The surface that this nanobody covers on ribosomal silencing factor RsfS, from an unclassified member of the Elusimicrobiota, combines a helical stretch, part of a β-sheet and neighboring loops. Every structure and every change in binding described here is computed by a model, not measured.

The target sequence, possibly one domain of the protein: MENTTKKIAPITLAKEAARLFWGKKGKKIVVLNVHKLTTIADYIVIGTVESSVQMATVYDFIAAHFKQKGCFQIERQQTKVEQSPNWRIMDYGSVIVNIMTQPTREFYSLEKIWHKARKLTFR

The starting nanobody: QVQLVETGGGLVQAGGSLRLSCVASGGTSSIYTVGWFRQAPGKERDFVAGINLRTSITYYQDSVKGRFTISRDNAKNTVYLQMNSLKPEDTAVYYCKAEVLLPDGSYLFYDVWGRGTLVTVSS

Residues are numbered sequentially along each chain, without an antibody numbering scheme. Each mutant is made from and compared with the working design, meaning the best one so far.

Problem. The binder's F109, in CDR3, rests against target residues V81, W87 and Y108. What follows from F to Y at position 109?

Solution. The mutation is predicted to destabilize the complex severely, and the model finds no reliable placement for the mutant. Tyrosine adds only a hydroxyl, so this largely nonpolar site may lack the room or the hydrogen-bond partner for it. The working design stays.

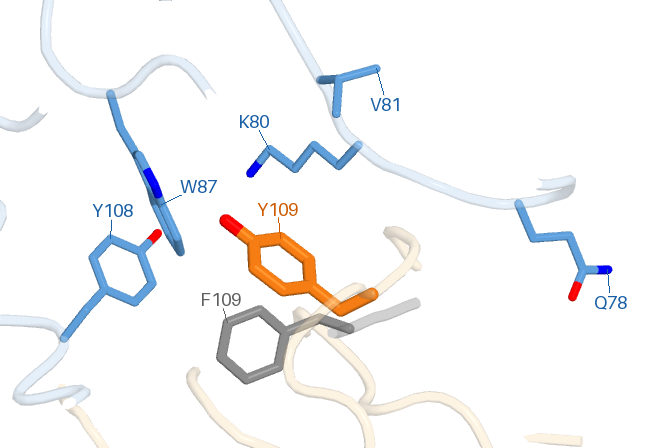
F to Y at binder position 109 with target residues Q78, K80, V81, W87 and Y108, showing the old side chain in gray, the new one in orange and the target's residues in blue. In every panel, a dashed line is a polar contact in that particular model; the text counts only contacts that most of the models share.

Problem. In CDR2, the binder's T55 leans on the target's K112. How does T to G at position 55 fare?

Solution. This mutant comes out behind in the prediction and is set aside. Its pose is uncertain, but glycine plausibly gives up the lysine contact and loosens the loop.

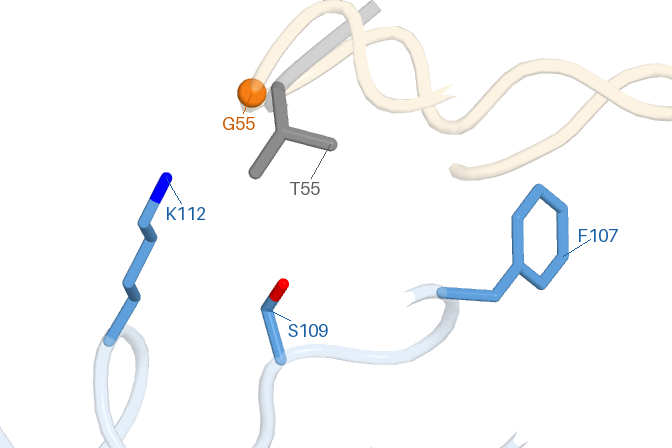
T to G at binder position 55, with target residues F107, S109 and K112.

Problem. The binder's Y107, in CDR3, lies among target residues I44, W87, N98, L110, I113 and W114, and hydrogen-bonds to N98. What does Y to L at position 107 do?

Solution. It is predicted to diminish binding, so tyrosine stays. No dependable pose emerges. Leucine is hydrophobic like much of this pocket, but its side chain cannot hydrogen-bond to the target's N98, which may be the cost.

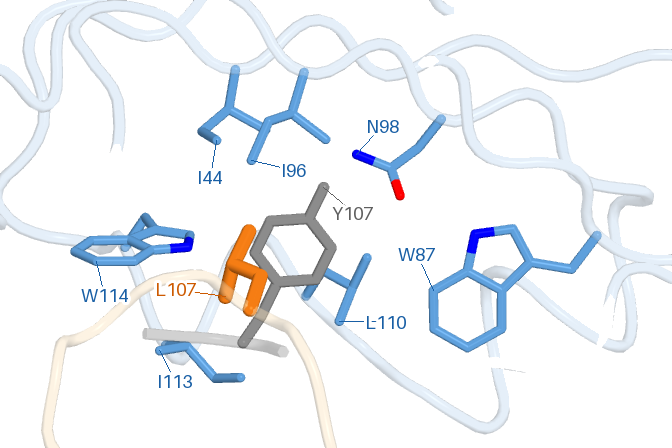
Y to L at binder position 107, with target residues I44, W87, I96, N98, L110, I113 and W114.

Problem. The binder's Y59, in CDR2, contacts the target's F107, while its Y110, in CDR3, only grazes the target's Q78 and T79. What happens with Y to E at position 59 and Y to R at position 110 together?

Solution. The pair is predicted to stabilize the complex, and this mutant becomes the working design. The binder's E59 still meets the target's F107, R110 makes no persistent contact, and the binder's D104 leaves the target's I40. Neither tyrosine seems essential, but the contacts do not explain the gain, and neither mutation can be credited alone.

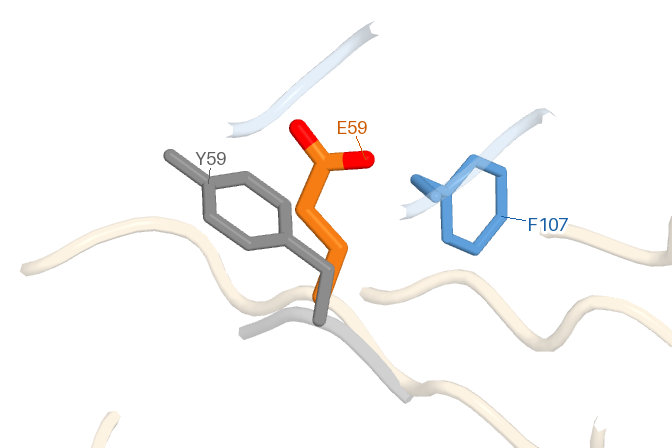
Y to E at binder position 59, with the target's F107.

Problem. In CDR3, the binder's L102 touches the target's T79. What is the effect of L to G at position 102?

Solution. The mutant comes out ahead in the prediction, and the glycine is carried forward. It has no lasting contact with the target. Nearby, the binder's D104 gains contact with target T38, and the binder's L108 parts from target T79. Glycine permits backbone angles that leucine disfavors, so the loop may settle more comfortably.

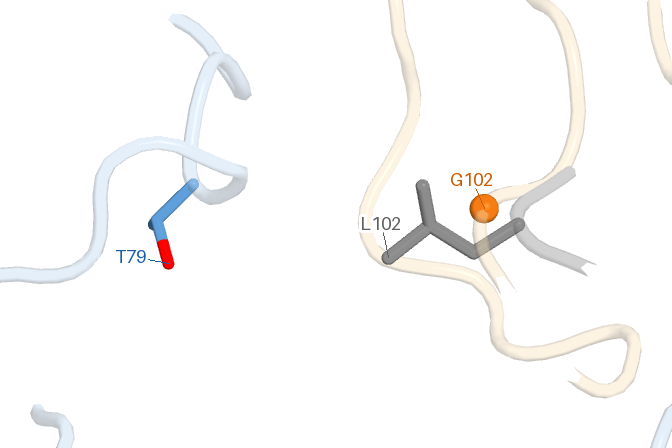
L to G at binder position 102, with the target's T79.

Problem. The binder's T33, in CDR1, sits against the target's F107 and Y108, and the binder's Y107 still occupies its pocket, hydrogen-bonded to target N98. What comes of T to I at position 33 with Y to M at position 107?

Solution. Predicted binding is sharply diminished, and both mutations are dropped. Isoleucine keeps the same aromatic neighbors. Methionine reaches the target's I44, N98, L110 and W114 but loses W87 and the hydrogen bond. Added contacts from binder L108 to target T79 and binder F109 to target L110 do not compensate. The missing bond fits the leucine result, though crowding at position 33 could also be responsible.

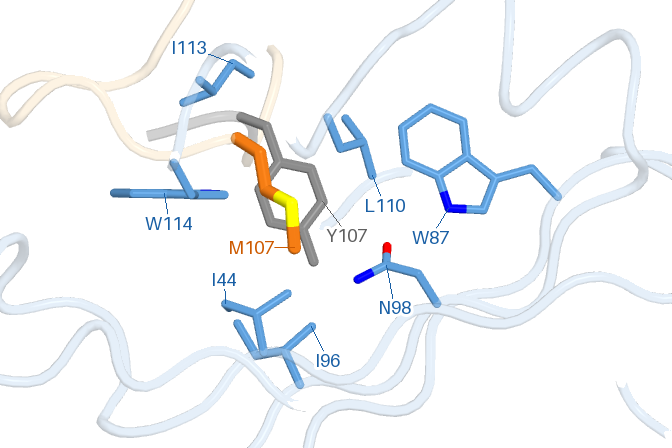
Y to M at binder position 107, with target residues I44, W87, I96, N98, L110, I113 and W114.

Problem. The binder's Y107 contacts target residues I44, W87, L110 and W114 and hydrogen-bonds to N98. How does Y to N at position 107 compare?

Solution. Asparagine is predicted to boost binding and joins the working design. It hydrogen-bonds to the target's N98 and W114 and touches L110. The binder's L101 and P103 gain contacts with target I113 and I40, respectively, although binder D104 loses a hydrogen bond to target T38 and binder E99 nears the like-charged target E82. Tyrosine and asparagine both offer polar groups that leucine and methionine lack, which suggests that hydrogen bonding matters more here than bulk.

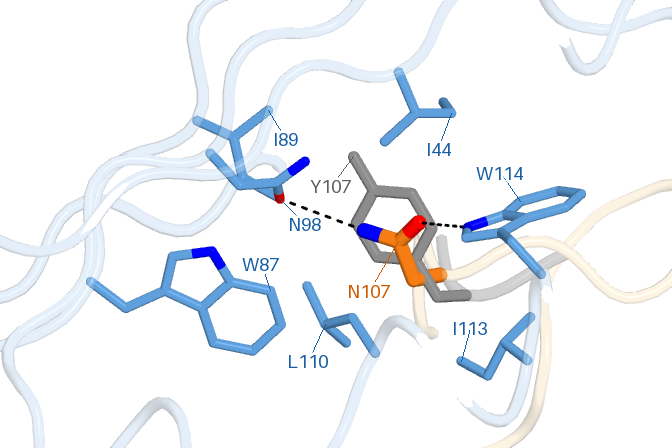
Y to N at binder position 107, with target residues I44, W87, I89, N98, L110, I113 and W114.

Problem. In CDR2, the binder's I57 lies against the target's F107. What does I to M at position 57 change?

Solution. Predicted binding is essentially unchanged, and isoleucine is retained. Methionine keeps the contact with target F107 and also reaches E106. Either hydrophobic side chain seems able to cover the ring, and the added contact brings no evident benefit.

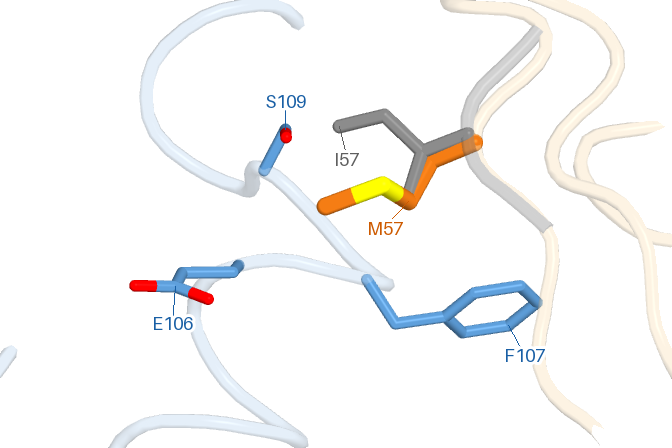
I to M at binder position 57, with target residues E106, F107 and S109.

Problem. The binder's I51, in CDR2, brushes the target's F107. Its D104, in CDR3, contacts target T38 and T39, hydrogen-bonding to the backbone and side chain of T39. What results from I to V at position 51 with D to I at position 104?

Solution. The mutant falls far behind in the prediction and is discarded. Valine remains marginal to the interface, while the new isoleucine has no stable target contact. The binder's P103 loses target I40 and T79, and binder K97 moves away from the like-charged target K80. Losing the aspartate's hydrogen bonds probably releases the loop, but the valine's share cannot be separated.

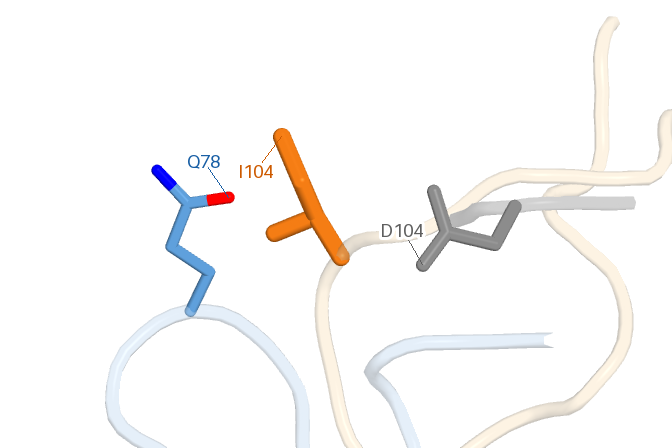
D to I at binder position 104, with the target's Q78 and the old binder laid onto the new pose.

Problem. The binder's T33 nestles against the target's F107 and Y108. What about T to S at position 33?

Solution. A large destabilization of the complex is predicted, with no trustworthy pose, so threonine stays. Serine keeps the hydroxyl but lacks the methyl group, which probably fills space beside the target's rings. The larger isoleucine also fared poorly, though alongside another mutation.

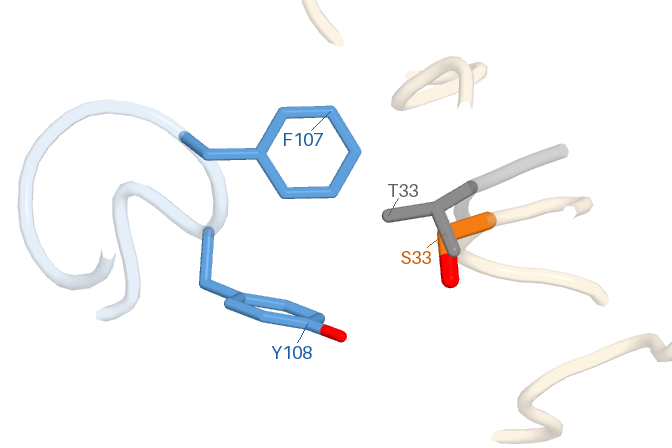
T to S at binder position 33, with target residues F107 and Y108.

Problem. The binder's G50, at the edge of CDR2, scarcely meets the target's F107. Its L108, in CDR3, contacts target I40, R76, T79, I89 and I96. How do G to A at position 50 and L to T at position 108 perform together?

Solution. They are predicted to diminish binding greatly, and neither is kept. Alanine now presses on target F107, while threonine retains only target T79. The binder's P103 and D111 lose their packing against target T79 and K80, respectively, and binder E99 moves away from target E82. The smaller, polar threonine likely leaves a hydrophobic patch uncovered, although alanine may also crowd the interface.

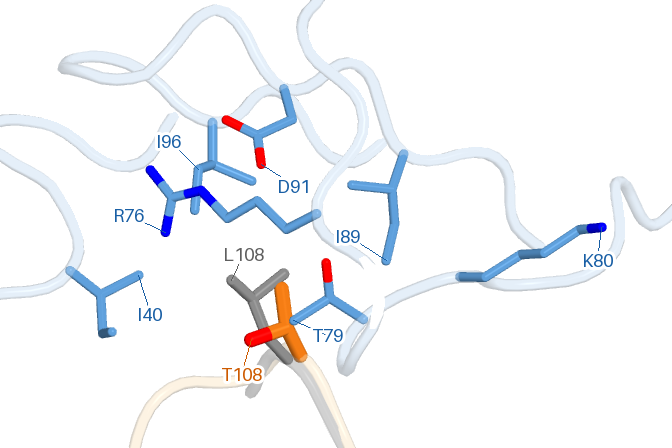
L to T at binder position 108, with target residues I40, R76, T79, K80, I89, D91 and I96.

Problem. In CDR2, the binder's T58 only skims the target's F107. What follows from T to D at position 58?

Solution. The prediction puts this mutant far behind, and the working design stands. Aspartate has just as little contact. Farther away, binder E99 loses its salt bridge to target K80, binder K97 also leaves that lysine, and binder P103 loses target I40. The local contacts offer no explanation, though replacing a β-branched residue may disturb the binder's strand and shift the pose.

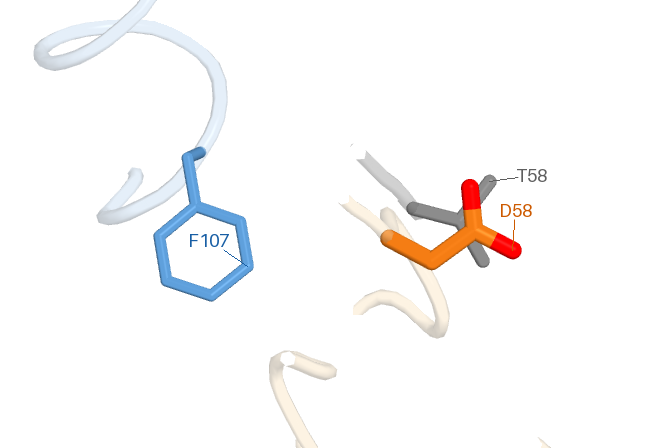
T to D at binder position 58, with the target's F107.

Problem. The binder's F109 now contacts target W87, Y108 and I113, and its backbone hydrogen-bonds to that of target K80. What does F to S at position 109 do?

Solution. Serine is predicted to destabilize the complex heavily and is not adopted. The model cannot place the mutant with confidence. Removing the ring presumably leaves a cavity. Given the tyrosine result, the site appears to want a large side chain without a polar tip.

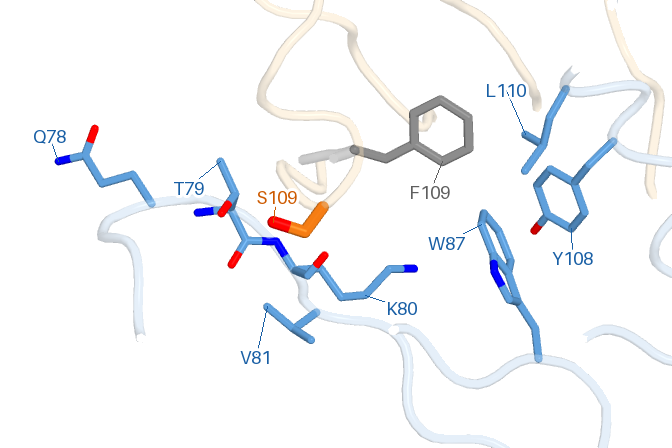
F to S at binder position 109, laid onto the earlier design's pose, with target residues Q78, T79, K80, V81, W87, Y108 and L110.

Problem. The binder's G50 makes only glancing contact with the target's F107. How does G to Y at position 50 fare?

Solution. It comes out far behind in the prediction, without a well-defined pose, so glycine remains. Since even alanine reaches target F107, tyrosine probably collides with it. The glycine may serve by leaving room for that ring.

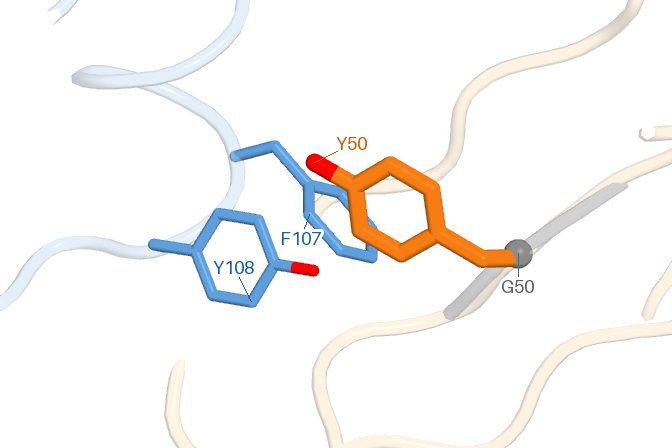
G to Y at binder position 50, laid onto the earlier design's pose, with target residues F107 and Y108.

Problem. In CDR2, the binder's N52 touches the target's F107 and hydrogen-bonds to the backbone of target F107 and Y108. What is the effect of N to L at position 52?

Solution. Binding is predicted to diminish steeply, and asparagine is kept. The mutant's placement is unresolved. Leucine is similar in size but lacks the amide, so it would likely cover the target's backbone polar groups without satisfying them.

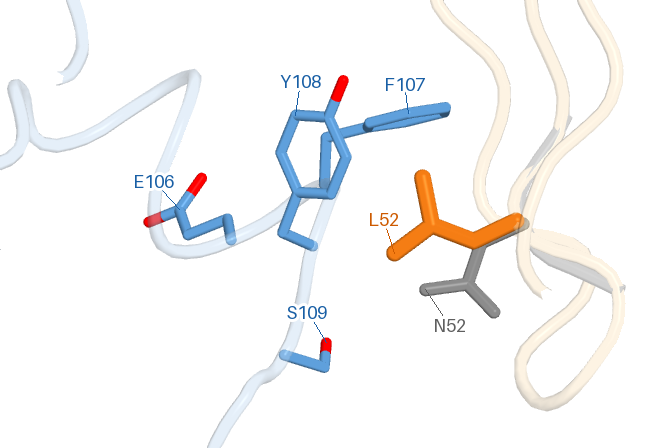
N to L at binder position 52, laid onto the earlier design's pose, with target residues E106, F107, Y108 and S109.

The best design overall carries Y to E at position 59, L to G at position 102, Y to N at position 107 and Y to R at position 110. It comes out far ahead of the starting nanobody in the prediction, with a confidently modelled interface.

Its sequence: QVQLVETGGGLVQAGGSLRLSCVASGGTSSIYTVGWFRQAPGKERDFVAGINLRTSITEYQDSVKGRFTISRDNAKNTVYLQMNSLKPEDTAVYYCKAEVLGPDGSNLFRDVWGRGTLVTVSS

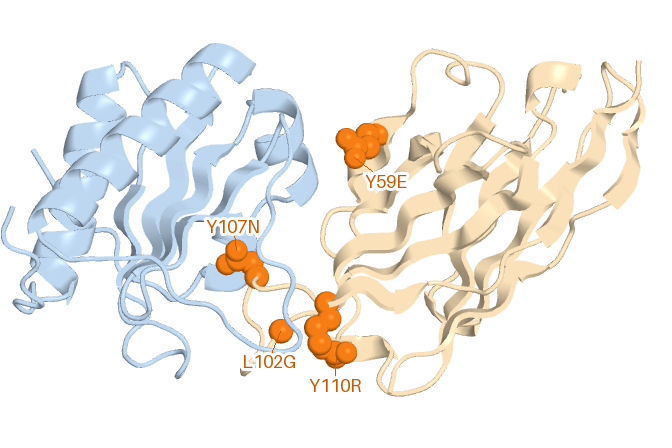
The whole final complex, with the target pale blue, the binder pale orange and the side chains that differ from the start as orange spheres.

The predictions favor a binder that fits closely around the target's F107 and Y108. On the binder, that means threonine at position 33, glycine at 50 to leave room, asparagine at 52 to bond to the target's backbone, and isoleucine or methionine at 57. The binder's Y32 and E99 add hydrogen bonds here, and threonine is preferred to glycine at 55 and to aspartate at 58.

In CDR3, they favor phenylalanine at 109 against the target's W87, Y108 and I113, a compact hydrogen-bonding side chain at 107 for the target's N98 and W114, and glycine at 102. On evidence from paired mutations, they also favor leucine at 108 for the patch around the target's I40, I89 and I96, and aspartate at 104 for the target's T39. The binder's E99 and D111 form salt bridges with the target's K80. The changes to avoid are swapping a hydrogen-bonding side chain for a purely hydrophobic one, trimming a side chain that fits against the target's rings, and adding bulk or a hydroxyl where the fit already appears close.